# A helical minibinder against an ECF sigma factor

The target is an RNA polymerase sigma-70 factor of the ECF subfamily, from Bacillota: MDDSEIIQLYFARNETAIEETSKKYRNYCTKIAHNILSNFEDSEECVNDTFLGAWETIPPKTPAKLSSFLGRITRNIALNKHDYYMAKKRNKTFDTILDELNDCLSSPDNVESQYEEEQIAESISNFLLKINEDHRNIFLRRYWYSDSLADIATRFSISESKTKSVLFRTRKKLQLYLMKEGYIL

The starting binder has 90 residues: MSEKEKEEEEYRKAVEKGAEIYAEYVKAYSNNNGKYTKKDIKELLKDLEGLSNQEIAALIFIVIEYGDEDIIIDFFGLLAVWIRLKKRRQ

Binder helices 3 and 4 cover most of the site. Helix 3 lies against the target's Ile120 and its C-terminal stretch from Arg171 to Ile184. Helix 4 crosses the target's aromatic patch of Phe139, Tyr143 and Trp144 and, with helix 2, meets the target helix running from Phe94 to Leu105.

All structures and binding effects here are computed predictions, not experimental findings. Each design is built on the best one so far, the template, and compared with it. Substitutions are always in the binder.

## The rim of the site

Under Asn53→Trp, interaction with the target is predicted to be disfavoured. Asn53, at the start of helix 3, hydrogen-bonds to the backbone of target Glu118 and Ile120. Tryptophan still rests against target Gln119 and Ile120, but gives up those bonds and the contact with Tyr183, and the binder shifts. A small amide probably suits this exposed backbone better than a bulky ring.

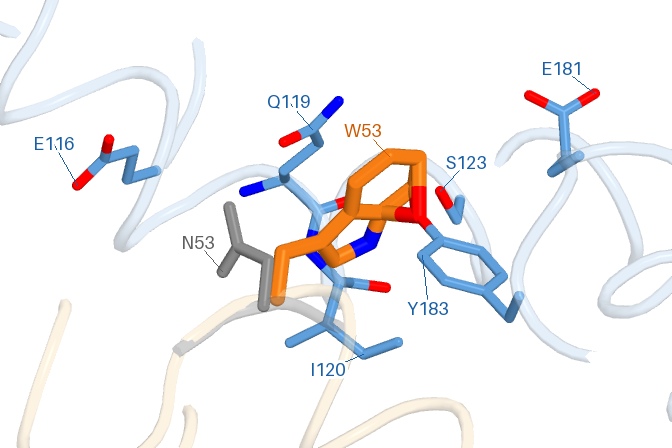
Asn53→Trp near target Gln119, Ile120 and Tyr183, with the old binder laid onto the new pose, the old side chain gray, the new one orange and target residues blue. Here and below, any dashes link polar atoms that lie close in one sampled model; a bond that most other predictions lack is treated as absent in the text.

With Arg84→Ala, the modelled hold on the target is neither tighter nor looser. This helix 4 arginine only grazes target Leu98, and alanine grazes Leu98 and Asn102. A few contacts lapse elsewhere, including the hydrogen bond from binder Arg88 to target Asn102, but the long side chain seems to contribute little in this template.

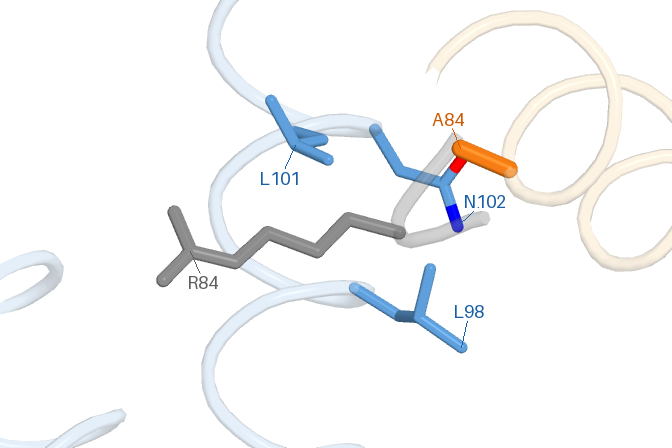
Arg84→Ala beside target Leu98, Leu101 and Asn102.

Under Ile41→Trp, predicted binding is essentially unaffected. Ile41 in helix 2 leans on target Ile97, whereas tryptophan finds no lasting partner. The binder shifts and its Lys38 loses a salt bridge to target Glu100, which suggests that these helix 2 contacts are fairly dispensable.

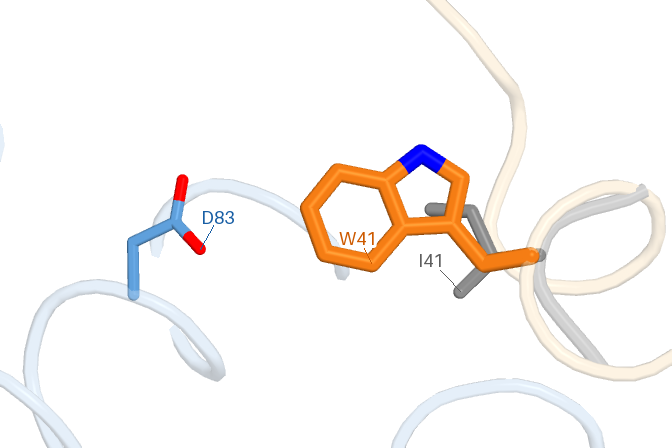
Ile41→Trp with target Asp83, the old binder laid onto the new pose.

## The faces of helices 3 and 4

Tyr11→Asn + Asp74→Phe + Leu85→Phe likely makes a tighter binder, and this design becomes the template. In helix 1, Asn11 largely gives up the tyrosine's contacts with target Ile184 and Leu185. In helix 4, Phe74 trades a salt bridge to target Arg90 for contact with Phe94, while Phe85 adds target Leu101 and Asn102 to the leucine's partners, Leu98 and Leu105. Burying more nonpolar surface could explain the gain, though this design cannot apportion the credit.

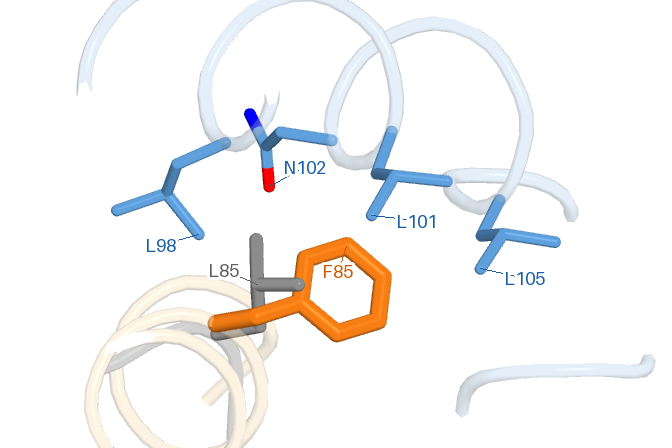
Leu85→Phe among target Leu98, Leu101, Asn102 and Leu105.

Under Phe61→Gln, computed affinity moves sharply downward. Phe61, in the middle of helix 3, lies against target Gln175, Met179 and Leu185, and its backbone hydrogen-bonds to that glutamine. After the substitution, the binder cannot be placed reliably on the target. The ring looks like an anchor that a flexible polar side chain cannot replace.

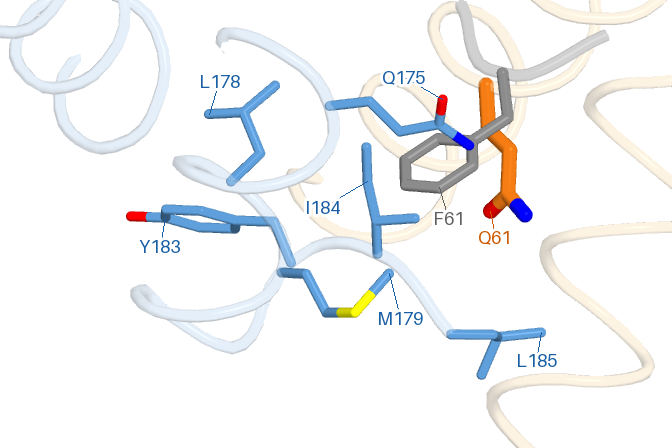
Phe61→Gln with target Gln175, Leu178, Met179 and Leu185.

Once Asn53→His + Phe76→Tyr + Phe85→Met is introduced, the binder is expected to become much weaker. In the template, Asn53 touches target Ile120 and Tyr183, Phe85 covers the target's leucines around 101, and Phe76 sits among target Phe139, Tyr143, Trp144 and Leu174. A hydroxyl in that nonpolar pocket is a plausible liability, but there is no trustworthy arrangement of the new complex to inspect.

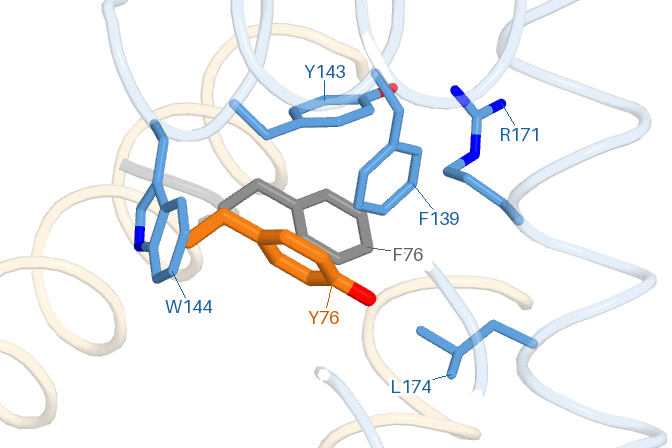
Phe76→Tyr among target Phe139, Tyr143, Trp144 and Leu174.

Under Gln54→Ser + Ile56→Tyr + Ala57→Glu, the modelled interaction is strongly disfavoured. Binder Gln54 and Ala57 normally meet target Tyr183, and binder Ile56 meets target Ile120. The variant has no well-defined binding mode. Either a carboxylate in place of alanine or a ring in place of isoleucine could crowd this end of helix 3, and serine may also fall short of its partner.

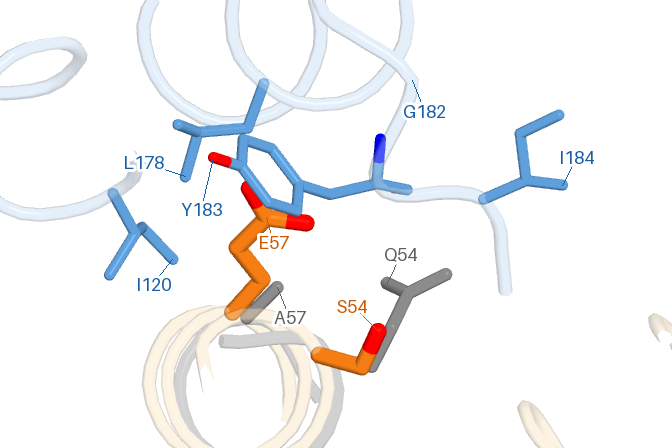
Ala57→Glu and Gln54→Ser near target Tyr183 and Ile184, the variant laid onto the earlier design's pose.

## The target's leucine stripe and the end of helix 4

With Phe85→Leu, the predicted hold is about the same, and the template keeps phenylalanine. Leucine retains target Leu98 and Leu105 while releasing Leu101 and Asn102. Since reversing this substitution costs so little, the earlier gain probably comes from binder Asn11, Phe74 or both.

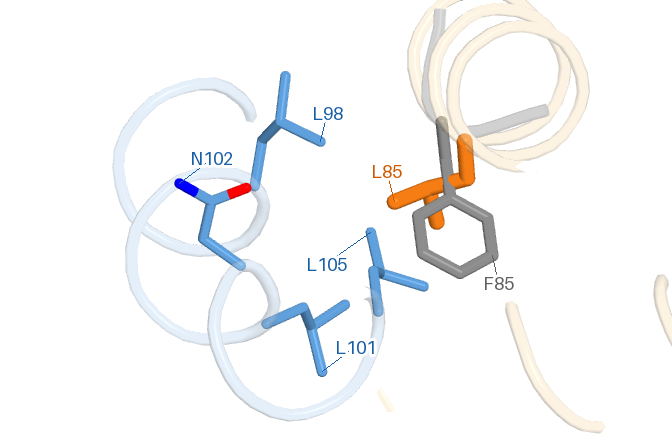
Phe85→Leu against target Leu98, Leu101, Asn102 and Leu105.

Under Glu69→Val + Trp82→Leu + Arg88→Gly, computed binding is far worse. This design removes two salt bridges from helix 4, Glu69 to target Arg142 and Arg88 to target Asp99, along with the indole covering target Ile120 and Ala121. Glycine may also loosen the helix. No dependable placement emerges, and the three effects cannot be separated.

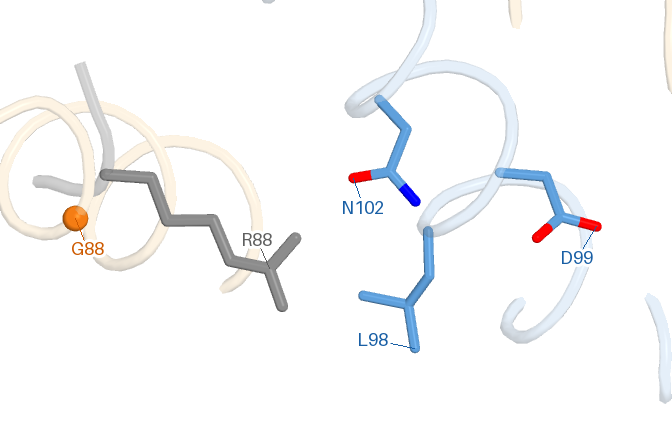
Arg88→Gly beside target Leu98, Asp99 and Asn102.

Asn11→Tyr + Ser30→Leu + Phe85→Leu likely makes a looser binder than the template. Tyr11 regains target Ile184, position 30 in helix 1 stays clear of the target, and Leu85 touches target Leu101 and Leu105. The binder shifts, and its Val81 leaves target Phe94. Leu85 is neutral alone, so suspicion falls on the helix 1 substitutions, although their own contacts do not explain the loss.

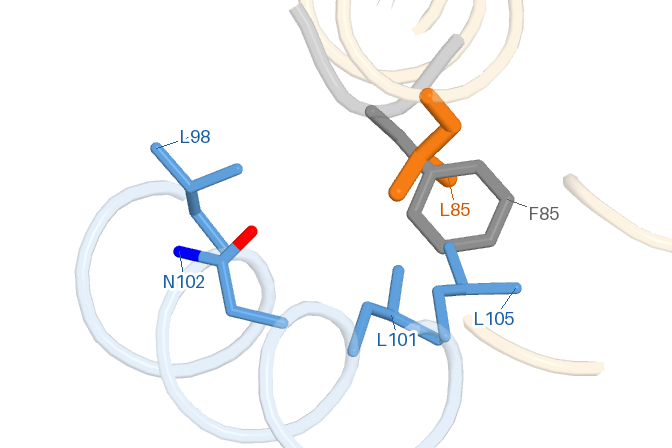
Phe85→Leu with target Leu98, Leu101 and Leu105.

Under Ala58→Asp + Lys86→Tyr + Arg89→Ser, predicted affinity falls steeply. Lys86 forms a salt bridge with target Glu117, and Arg89 lies along target Leu105, Asn110 and Gln114, bonding to the Asn110 backbone. Neither replacement keeps a stable contact. Asp58 meanwhile brings a charge near target Ile184, and the binder moves. Both the released end of helix 4 and the new acid in helix 3 may contribute.

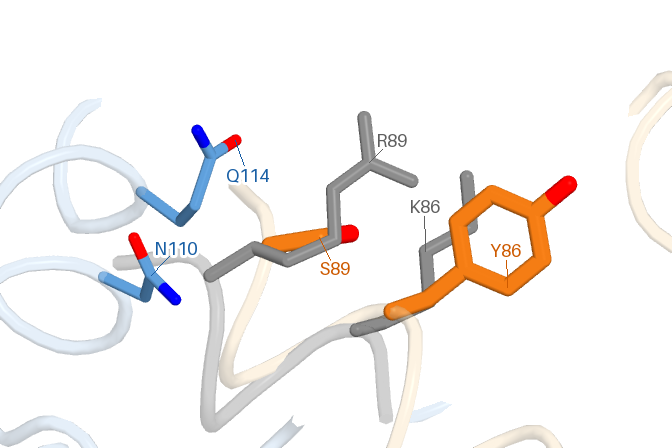
Arg89→Ser and Lys86→Tyr near target Asn110 and Gln114, the old binder laid onto the new pose.

## Around the target's Tyr143 and Phe94

Once Ser30→Leu + Ile73→Phe + Phe85→Leu is introduced, the binder is predicted to become tighter, and all three pass into the template. Where Ile73 reaches only target Tyr143, phenylalanine also reaches Ala87, Arg90, Arg142 and Ser146. Leu30 still has no steady partner, and Leu85 touches target Leu101. Phe73 is the likeliest contributor, since a flat ring suits tyrosine and arginine neighbours, but it is not tested alone.

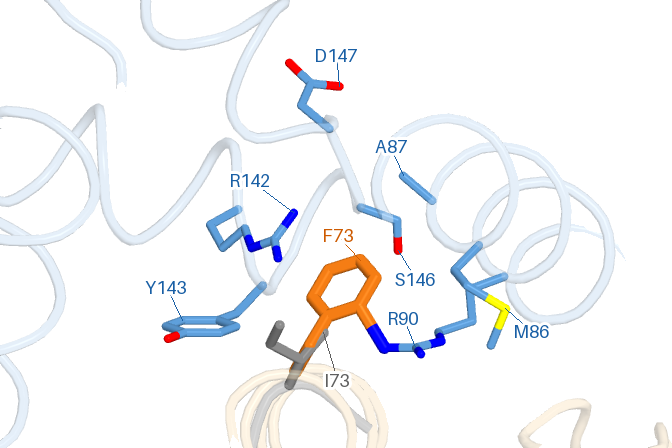
Ile73→Phe among target Ala87, Arg90, Arg142, Tyr143 and Ser146.

Under Phe76→Tyr alone, the computed interaction is heavily disfavoured. The ring stays against target Phe139, Tyr143 and Arg171 but loses Leu174, and binder Glu65 loses its hydrogen bond to target Gln175. The pocket probably has little room for a hydroxyl and cannot repay the cost of stripping away its water. This substitution could also account for much of the loss in the earlier design containing it.

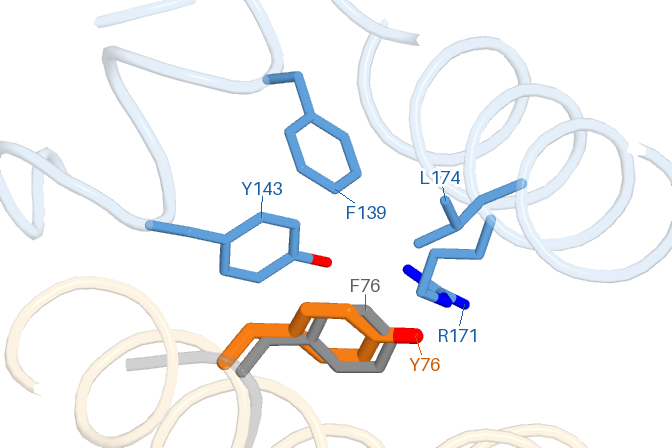
Phe76→Tyr among target Phe139, Tyr143, Arg171 and Leu174.

With Ile56→Met + Phe76→Tyr + Lys87→Leu, the expected hold is looser. Tyr76 again misses target Leu174, and Met56 keeps the contact with target Ile120. Leu87 settles on target Ala121 and Glu122, where lysine only brushes Ser125. The loss is smaller than with Tyr76 alone, so the accompanying substitutions may partly compensate.

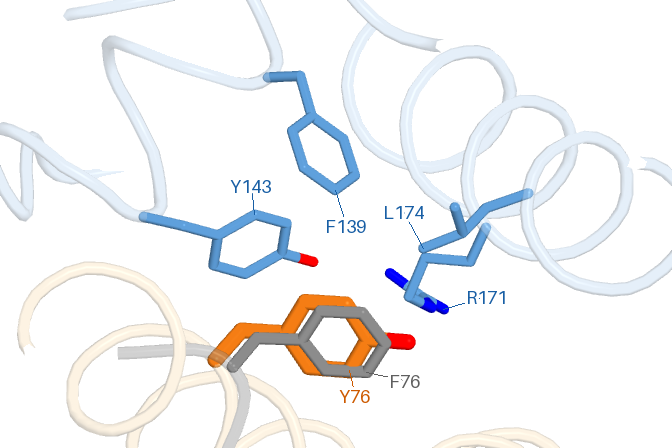
Phe76→Tyr beside target Phe139, Tyr143, Arg171 and Leu174.

Under Leu78→Val, modelled binding is better, and valine joins the template. Leu78 in helix 4 scarcely reaches target Phe94, and valine makes no persistent contact, so the local contacts do not explain the gain. Elsewhere, binder Leu45, Glu69 and Arg88 pick up target Leu101, Leu149 and Leu98, respectively. Perhaps the shorter side chain lets the helices seat more comfortably.

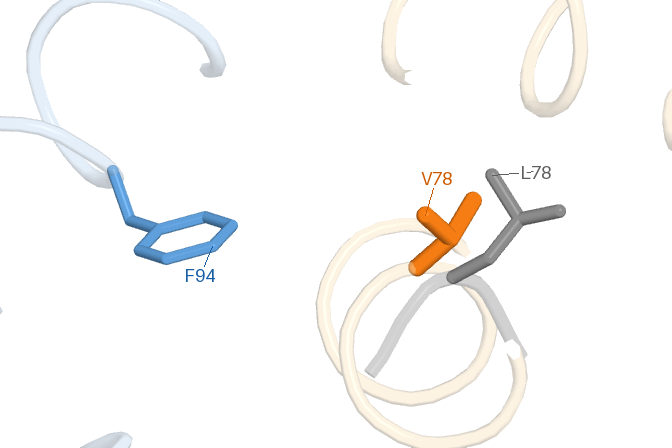
Leu78→Val near target Phe94.

Ile72→Tyr + Phe73→Asp + Arg89→Tyr likely loosens binding relative to the template. Tyr72 keeps target Tyr143 and Arg171, and Tyr89 rests on target Leu105. Asp73 gains salt bridges to target Arg90 and Arg142 but abandons Tyr143 and Ser146, while binder Glu69 loses its own bridge to target Arg142. The two acids may compete for that arginine, and the new ion pairs may be a poor exchange for the ring.

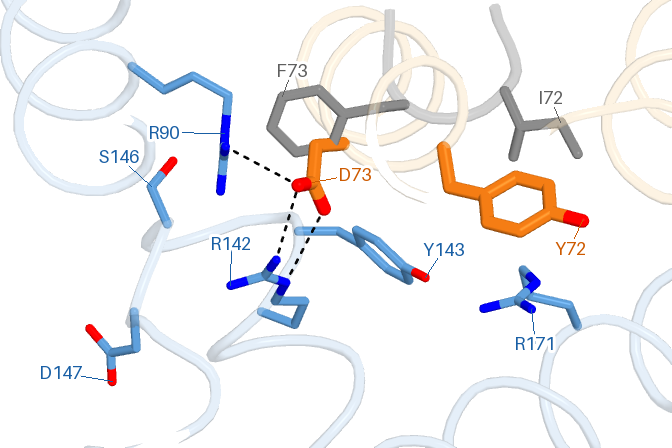
Phe73→Asp and Ile72→Tyr among target Arg90, Arg142, Tyr143 and Arg171.

## The target's C-terminal stretch

Under Ala58→Glu + Phe61→Tyr + Phe73→Leu, predicted affinity moves far downward. The binder repositions, with Glu58 keeping target Ile184 and pairing with Arg72 and Arg75. Tyr61 lacks the phenylalanine's contacts with target Leu178 and Met179, and Leu73 loses target Ser146. The new salt bridges apparently fail to offset the disturbed packing, though no single substitution can be blamed.

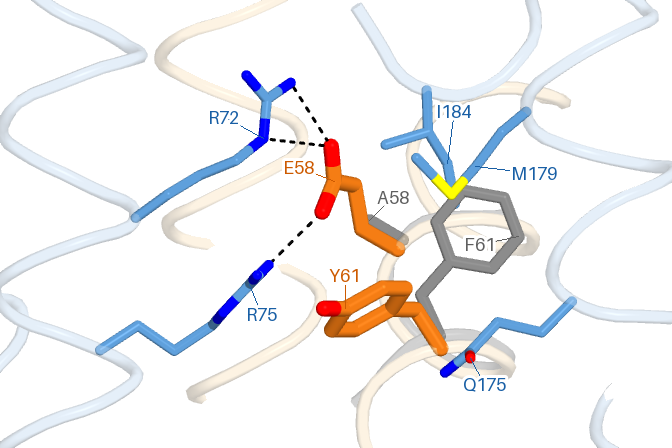
Phe61→Tyr and Ala58→Glu with target Arg72, Arg75, Gln175 and Ile184, the old binder laid onto the new pose.

Once Ala58→Thr + Leu79→Phe + Arg88→Glu is introduced, the binder is computed to be weaker. Thr58 only skims target Ile184, on which alanine rests, and binder Gln54 loses its grip on target Tyr183 and Ile184. Phe79 meets target Ile124 just as leucine does. Glu88 hydrogen-bonds to target Asn102 but forfeits Leu98 and the salt bridge to Asp99. Crowding at 58 and charge reversal at 88 are both reasonable explanations.

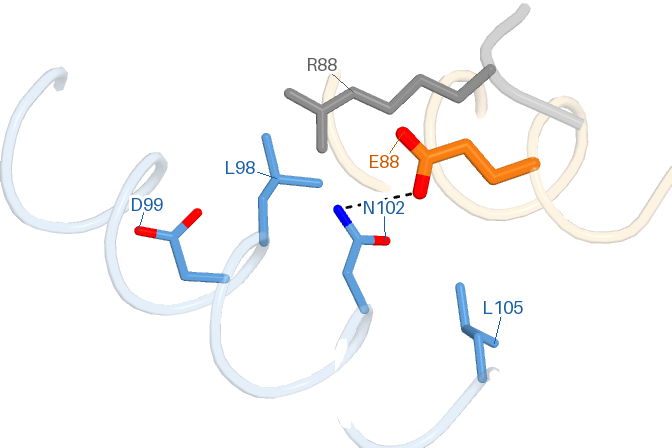
Arg88→Glu beside target Leu98, Asp99 and Asn102.

## The whole interface

The best design carries Tyr11→Asn + Ser30→Leu + Ile73→Phe + Asp74→Phe + Leu78→Val, with position 85 back at leucine, and is predicted to bind far better than the start through a confidently modelled interface.

Its sequence is: MSEKEKEEEENRKAVEKGAEIYAEYVKAYLNNNGKYTKKDIKELLKDLEGLSNQEIAALIFIVIEYGDEDIIFFFFGVLAVWIRLKKRRQ

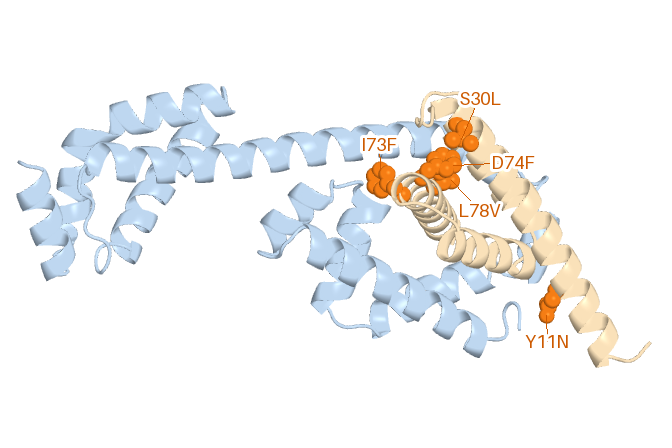
The final complex, with the target pale blue, the binder pale orange and side chains that differ from the start as orange spheres.

The predictions favour a binder anchored by phenylalanines. The clearest cases are Phe61, against target Gln175, Leu178, Met179 and Ile184, and Phe76, in the pocket of target Phe139, Tyr143 and Leu174. Phe73 beside target Arg142 and Tyr143 also appears favoured, as does the pair of binder Asn11 and Phe74, though that evidence comes from combined substitutions. Valine is preferred to leucine at binder position 78, while either leucine or phenylalanine serves at 85.

Around this core, the predictions favour Asn53 for bonding to the target backbone. More tentatively, they favour alanines at binder positions 57 and 58, tryptophan at 82, and complementary charges, with Glu69 facing target Arg142 and Lys86 and Arg88 facing target Glu118 and Asp99. They argue most firmly against glutamine at 61 and a hydroxyl on the ring at 76, and also against tryptophan at 53. Designs that put acids at 57, 58, 73 or 88 all fare worse in the models, even when they gain salt bridges.